A phenylalanine on a β-strand lay within the binding site of the target, a twin-arginine translocation signal domain-containing protein. The site spanned several strands, their neighbouring loops and a short helical stretch. The binder was a 64-residue miniprotein with two helices. All structures and changes in binding were computed, not measured.

Target sequence: MRVLDTASRRRMLGLLAATALTAALSAAWWQAVGRWSMPLYCIQQRGTVWGGLFETPAGLTPVCPTASTYRTEVRTGQSRVEQYTLPTWAPDALLTPLTRAGYVLREDEIRGPGHYSAFLGRTVPAELFYTAVRDGSGTLITISGSP

Starting binder: SKKKKKRFKKMMRQFKLDHRIFEQAIERAEKNGDSPEEIEEMKENFFRMMMRFFIRMMRELAEQ

Here is the predicted structure of the unmutated complex.
């Protein structure tokens, strides 16, 4: 391509600058607003559980709590919560991967028809709360902890 | 100490979050049509979990 004259260079540079500014503003908007509006706002790293702790096991589908209080708390770094659904009743589905990753049960487990709860931690005191409840024929697992 | 106070505040935030998760789990069980007996058992179990968490928290603070 031949060298452009001064007016054409200024127009080309102006278009590049406007494009870069638009991209930067779009990225800033996404980080501040857009990403927190998405259904999976609570998932820190796609394809993994708990921000890369382990790969999401087969059969588990990530979801996030829908109540606005969770979304606001996660966005502001006050809380950390992730949820996973399964098509069958398997309340223990994330316990083995969590213990392989170094979590240890801290409290007595509580198990009943259609529910299961446990506290897990890698250090004292409990750092992770695990709750599973029946969801139709399946399971909804919630894990929560400090950010 | 500052570390103990900061740890207590962090534990209280997690306690409040976990309580809210229990409330949501009970609401889901009600929507699922679980029997009142199952829901009451769930409430009792969740209450015991929260009390054990609170007692553990107080013991850790007292040991320092």
């Amino acid at each position: 391509m031949r060298v452009l004259d001064t007016a054409s260079r200024r127009r080309m540079l102006g278009l590049l600058a406007a494009t870069a500014l638009t991209a930067a503003l779009s990225a800033a908007w996404w980080q501040a607003v857009g990403r927190w509006s998405m259904p999976l706002y609570c998932i820190q790293q796609r394809g993994t559980v708990w921000g890369g702790l382990f790969e999401t096991p087969a059969g588990l589908t990530p979801v996030c709590p829908t109540a606005s209080t969770y979304r606001t708390e996660v966005r502001t770094g006050q809380s950390r919560v992730e949820q996973y659904t399964l098509p069958t009743w398997a309340p223990d589905a994330l316990l083995t991967p969590l213990t392989r990753a170094g979590y240890v049960l801290r409290e007595d487990e509580i198990r009943g028809p259609g529910h299961y709860s446990a506290f897990l931690g890698r250090t004292v005191p409990a750092e992770l709360f695990y709750t599973a409840v029946r969801d139709g024929s399946g399971t909804l697992i919630t894990i929560s902890g400090s950010p | 100490s500052k570390k103990k106070k900061k740890r207590f505040k962090k534990m209280m935030r997690q306690f409040k979050l976990d309580h809210r998760i229990f409330e949501q789990a009970i609401e889901r069980a009600e929507k699922n049509g679980d029997s009142p007996e199952e829901i009451e058992e769930m409430k009792e179990n969740f209450f015991r979990m929260m009390m054990r968490f609170f007692i553990r928290m107080m013991r850790e603070l007292a040991e320092q």

## Candidate 1

The binder received D18->N and I21->V in helix 1. D18 had packed on target F129 and hydrogen-bonded to target S144, while I21 had touched target Y70 and T142. With these substitutions, the binder was expected to bind more tightly, and both were kept.

N18 retained the contacts without the charge, and V21 met target F129 and T142. Binder F46 also reached target F129. A closer fit around that ring may have helped, though neither substitution was tested alone.

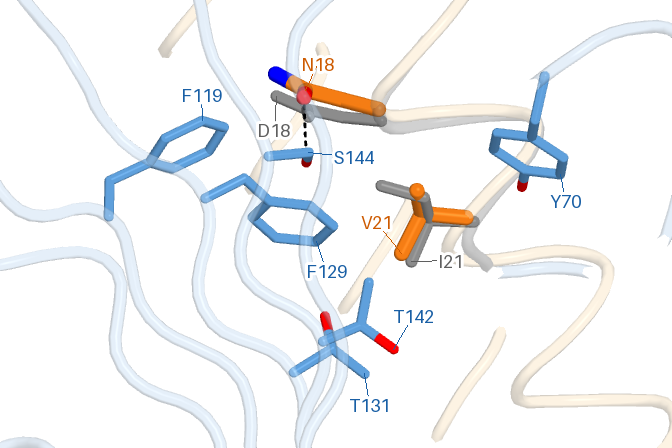
I21->V and D18->N near target Y70, F129, T142 and S144, with old side chains gray, new ones orange and target residues blue. Dashes in these pictures mark polar contacts in a single prediction; the text counts only contacts that most of the models share.

## Candidate 2

R7->Q and R20->S replaced two helix 1 arginines. R7 had grazed target P125, and R20 had packed on target T69 and Y70 and formed a salt bridge with E73. Predicted binding was diminished, and the pair was dropped.

Q7 made no lasting contact, and S20 kept only target Y70. Loss of the salt bridge was a plausible cause.

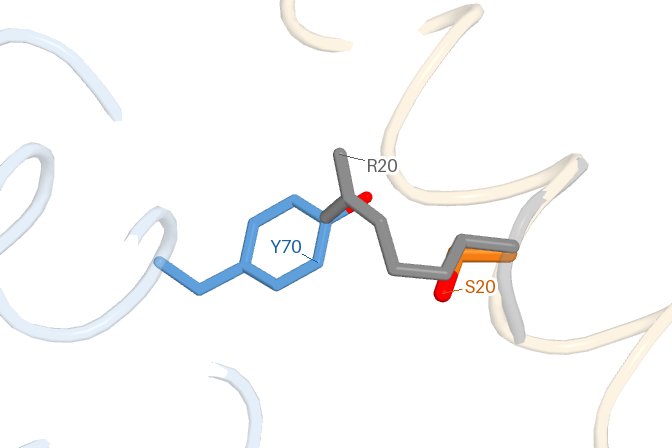
R20->S beside target Y70, with the old binder overlaid on the new pose.

## Candidate 3

This candidate combined R28->I in helix 1 with M42->L in helix 2. R28 had packed on target V133 and L140 and paired with D135, and M42 had rested on target H115. The predicted binding held steady, and neither was adopted.

I28 touched target V133 and D135, and L42 stayed on target H115. The salt bridge appeared dispensable when nonpolar packing remained.

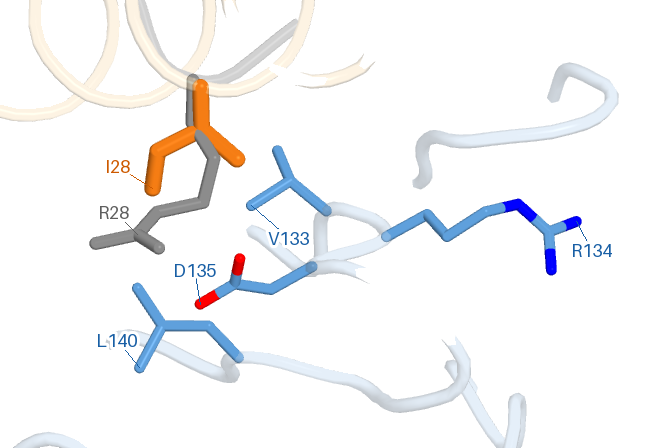
R28->I beside target V133, D135 and L140.

## Candidate 4

L17->F, R28->L and F46->E came together. L17 had packed on target Y70, S79 and S144, R28 on the patch around target V133, and F46 on target F129. The binder was expected to bind less tightly, so all three were discarded.

F17 added target E73 and V81, and L28 remained on target V133, but E46 lost contact. Replacing an aromatic partner of target F129 with a carboxylate may have outweighed the added packing.

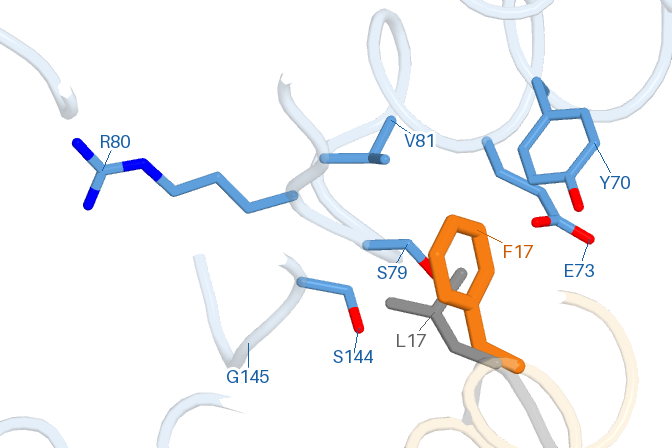
L17->F near target Y70, E73, S79, V81 and S144.

## Candidate 5

The substitutions were Q14->S and M42->H. Q14 had hydrogen-bonded to the backbone of target E127 and to S146, and packed on G145. M42 had touched target H115. Modelled binding was sharply diminished, and the pair was rejected.

The binder shifted on the target, with S14 out of contact and H42 against target R134. Serine was probably too short to replace glutamine's hydrogen bonds, although either change could have moved the binder.

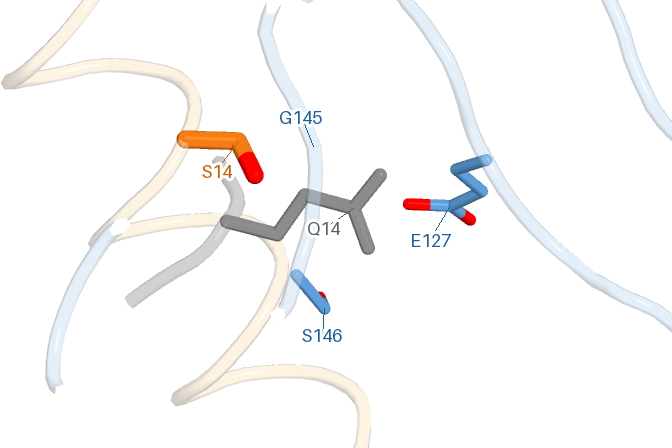
Q14->S near target E127, G145 and S146.

## Candidate 6

L17->V and F53->M altered one residue in each helix. L17 had lain against target Y70, S79 and S144, and F53 against target F119 and E127. The computed binding worsened, and neither was retained.

V17 only brushed its neighbours, and M53 kept target F119 alone. The shorter valine and the missing aromatic ring probably left the interface less well filled.

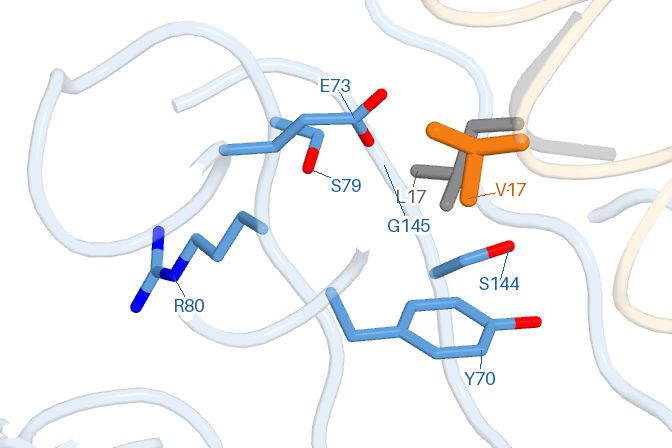
L17->V near target Y70, E73, S79 and S144.

## Candidate 7

R28->Q was paired with R56->K. R28 had bridged to target D135 beside V133 and L140, and R56, in helix 2, to target D108 and E127. The binder was expected to bind about as tightly, leaving the best design so far unchanged.

Q28 packed on target V133 and hydrogen-bonded to D135, while K56 kept the bridge to target D108. These similar side chains seemed to preserve enough. Binder Q14 lost its bond to the target backbone, suggesting that this bond alone was not decisive.

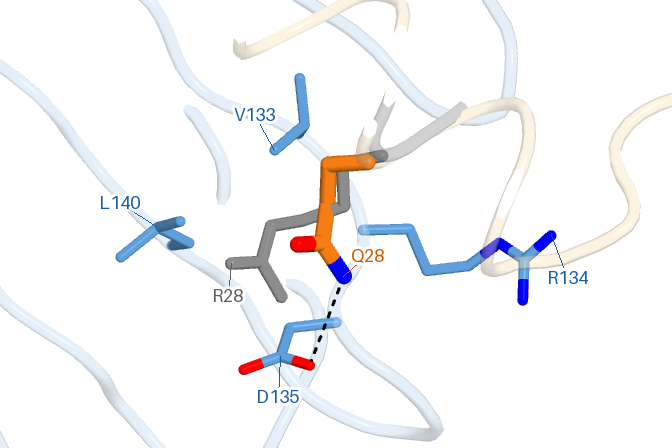
R28->Q beside target V133, D135 and L140.

## Candidate 8

R13->A and R28->D both lay in helix 1. R13 had packed on target Q78, and R28 had contacted target V133, D135 and L140. Predicted binding was diminished, and both arginines were restored.

A13 skimmed target Q78 and S79, and D28 had no stable partner. Unlike the other replacements at binder position 28, aspartate lost target V133 and may have been repelled by target D135. The lost packing at position 13 could also have contributed.

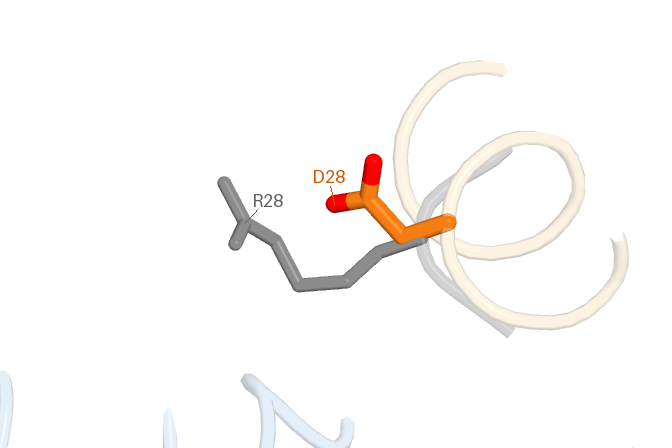
R28->D with the old binder overlaid on the new pose and no target residue near enough to draw.

## Candidate 9

This candidate carried A25->T, E30->A and E60->Y. In helix 1, A25 had lightly touched target T131 and V133, and E30 had no regular target contact. E60, late in helix 2, had grazed target P125. The predicted binding improved, and this became the best design so far.

T25 packed on target V133, and Y60 on target V124 and P125, while A30 stayed off the target. Fuller packing on these nonpolar residues was a likely explanation, though the contributions were not separated.

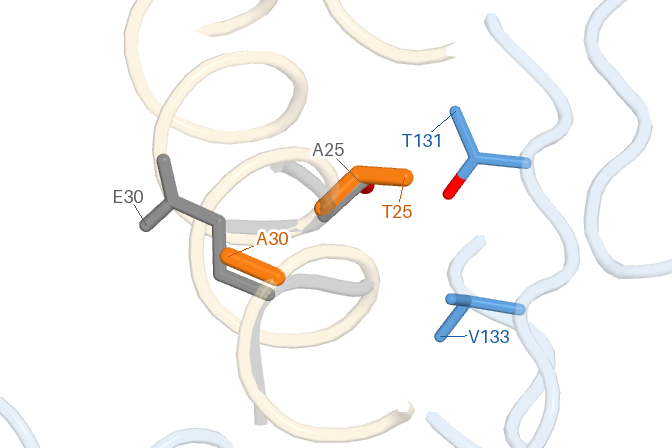
A25->T and E30->A, shown with target T131 and V133.

## Candidate 10

F22->A and M57->N came next. F22, in helix 1, had only marginal contact with target F129, and M57, in helix 2, had no persistent target contact. The binder was expected to bind more tightly, and both were carried forward.

A22 packed on target F129, and N57 brushed target P125 and E127. Binder M50 gained target F129, F46 gained target S117, and R52 formed a salt bridge with target E107. Removing the bulky ring may have let both helices settle against the strands, though N57 could have shared the effect.

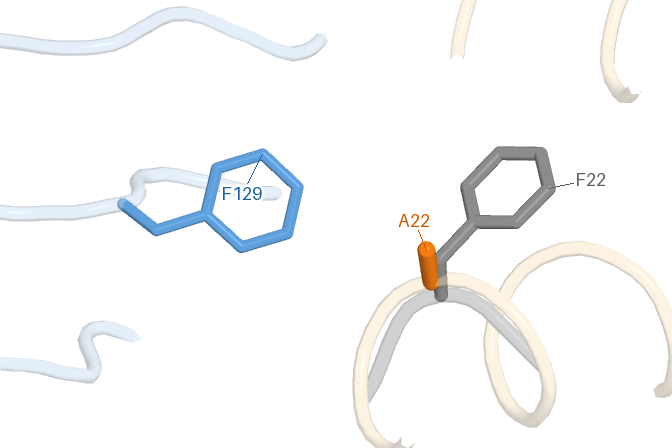
F22->A beside target F129.

## Candidate 11

V21->I was combined with Y60->R. V21 had packed on target F129, T131 and T142, and Y60 on target V124 and P125. Modelled binding was essentially preserved, and neither was taken up.

I21 kept target F129 and T142. R60 traded loop packing for a salt bridge with target E127, but approached the positive target R106. These gains and losses may have cancelled.

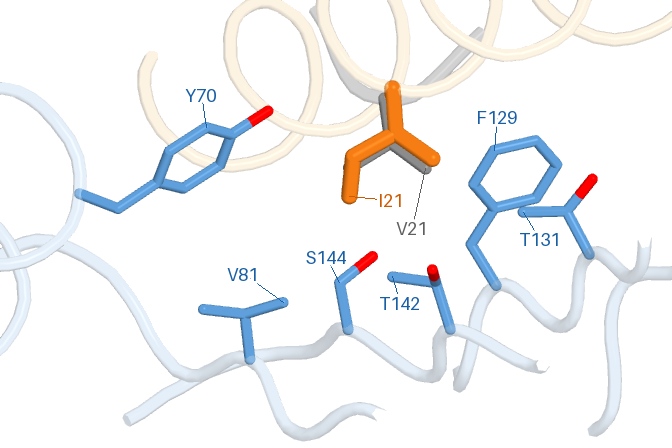
V21->I near target F129, T131 and T142.

## Candidate 12

M50->Q and F53->W changed helix 2. M50 had packed on target F119 and F129, and F53 on target F119 and E127. The computed binding remained steady, and the best design so far stood.

Q50 only grazed target F129, while W53 stayed on target F119 and hydrogen-bonded to E127. The indole's bond may have offset the lost methionine packing.

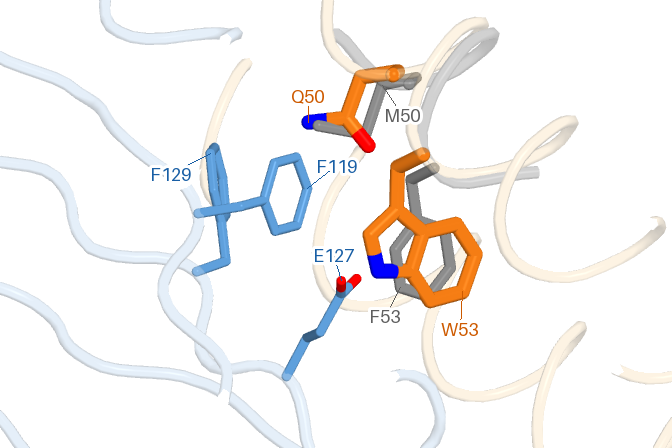
F53->W and M50->Q near target F119, E127 and F129.

## Candidate 13

The substitutions were K10->Y and M49->R. K10, in helix 1, had brushed target S146. M49, in helix 2, had packed on target D108, I110, S117, A118, F119 and F129. The binder was expected to bind far less tightly, and the pair was discarded.

Y10 made no lasting contact. R49 hydrogen-bonded to the backbone of target D108 and still touched I110, but lost the rest, including both phenylalanines. A charged group probably suited this largely nonpolar patch poorly.

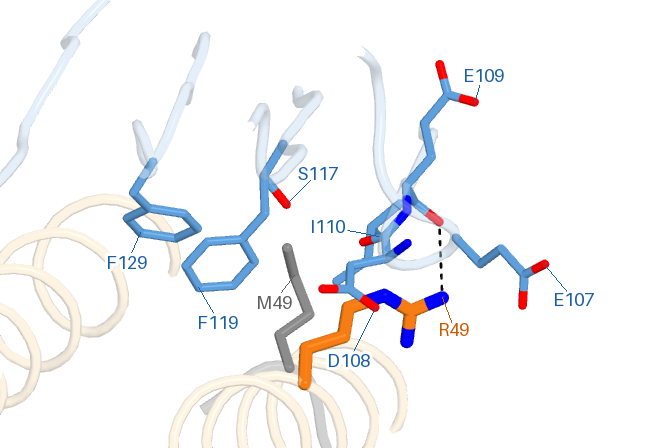
M49->R near target D108, I110, S117, F119 and F129.

## Candidate 14

M42->K and N45->I lay a turn apart in helix 2, where M42 had touched target H115 and N45 target I110. Predicted binding was greatly diminished, and neither was kept.

Both new residues retained the same partners, so the contacts did not explain the loss.

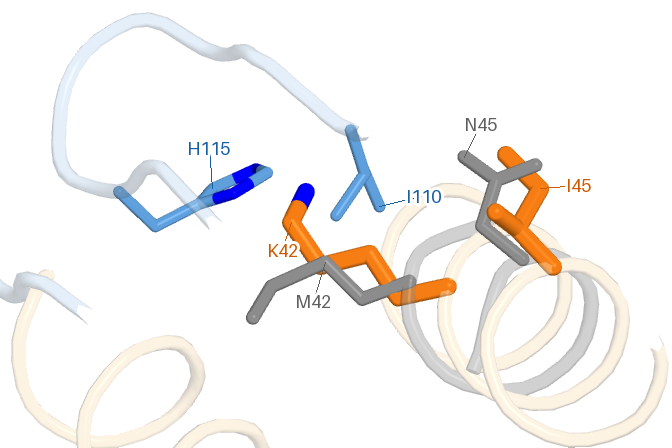
M42->K and N45->I beside target I110 and H115.

## Candidate 15

N18->M, F46->V and R56->Y were made together. N18 had touched target F129 and hydrogen-bonded to S144, and F46 had packed on target S117 and F129. R56 had bridged to target D108 and E127, close to R106. The modelled binding worsened markedly, and all three were dropped.

M18 packed on target F119 and F129 without the hydrogen bond, V46 skimmed target I110 and S117, and Y56 reached only target V124. Binder M50 also left both target phenylalanines. The polar and packing losses probably added up.

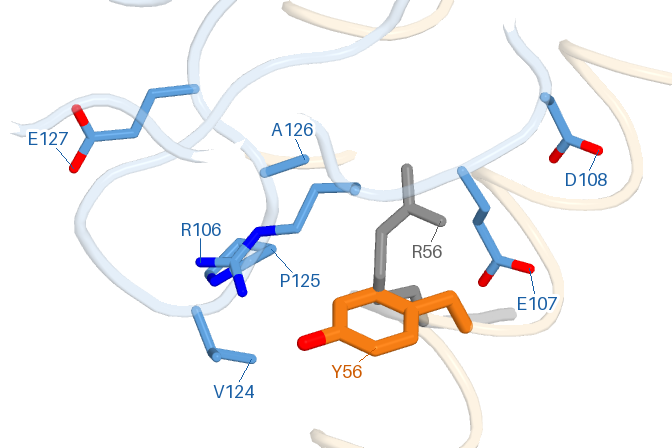
R56->Y near target R106, D108, V124 and E127.

## Candidate 16

V21->Y and N32->E altered helix 1. V21 had sat against target F129, T131 and T142, and N32 had hydrogen-bonded to the backbone of target R134. The binder was expected to bind much less tightly, and the pair was rejected.

Y21 spread onto target Y70, V81 and S144, but binder A22 lost its packing on target F129, and Q24 on target Y70. E32 lost contact. The ring may have wedged helix 1 out of place, and glutamate could not donate a hydrogen bond as the amide could.

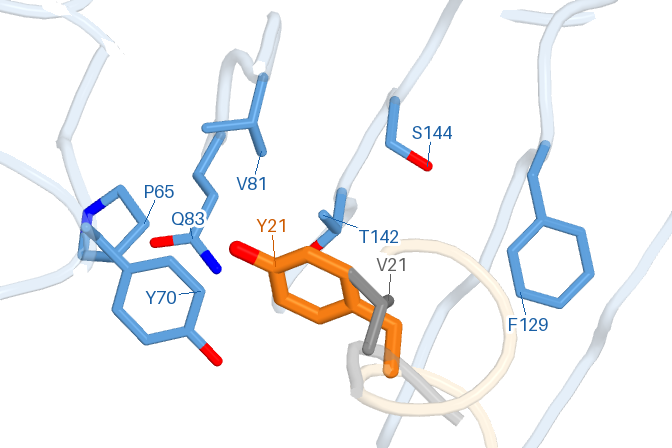
V21->Y near target Y70, V81, F129, T142 and S144.

## Candidate 17

R28->I and M42->L returned, joined by D34->N in the binder's loop. R28 had packed on target V133 and L140, M42 on target H115, and D34 had no regular target contact. Predicted binding was largely preserved, and none was adopted.

I28 met target V133 and D135, L42 kept target H115, and N34 brushed target P113 and H115. Binder N32 moved its backbone bond from target R134 to G136. This edge seemed able to accept alternative contacts.

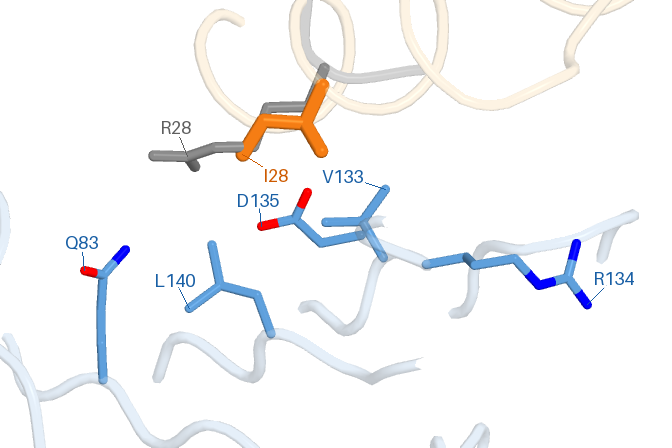
R28->I near target V133, R134, D135 and L140.

## Final design and target preferences

Candidate 10 was the best overall, carrying D18->N, I21->V, F22->A, A25->T, E30->A, M57->N and E60->Y. It was predicted to bind far better than the starting design, with a confidently modelled interface.

Final binder: SKKKKKRFKKMMRQFKLNHRVAEQTIERAAKNGDSPEEIEEMKENFFRMMMRFFIRNMRYLAEQ

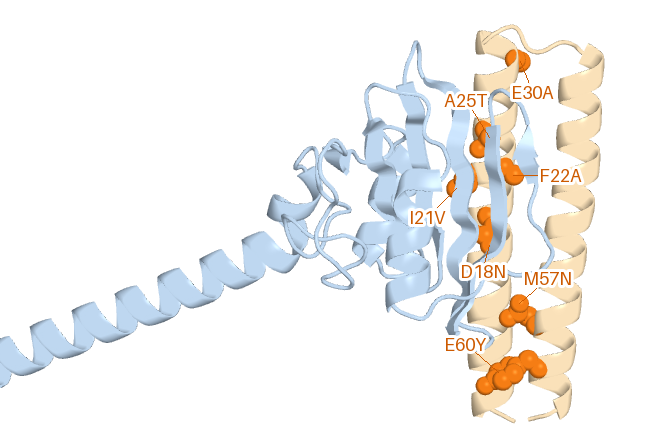
The final complex, with the target pale blue, the binder pale orange and side chains that differ from the start as orange spheres.

Because substitutions came in groups, preferences at single positions remained inferences. The predictions favored nonpolar packing around target F119 and F129, with methionine at binder position 49, phenylalanine at 46 and an aromatic ring at 53. On helix 1, they favored alanine at 22, valine or isoleucine at 21, leucine at 17 against target Y70, and threonine at 25 against target V133.

Around this core, they favored binder amides at 14, 18 and 32 for hydrogen bonding, arginine at 20 opposite target E73, and a positive residue at 56 opposite target D108. Binder position 28 accepted arginine, glutamine or isoleucine, position 42 methionine or leucine, and position 60 tyrosine or arginine.

The predictions argued against charge at binder positions 46 and 49, acids at 28 and 32, a bulky ring at 21, shortened side chains at 14 and 17, histidine at 42, and the pairing of M42->K with N45->I.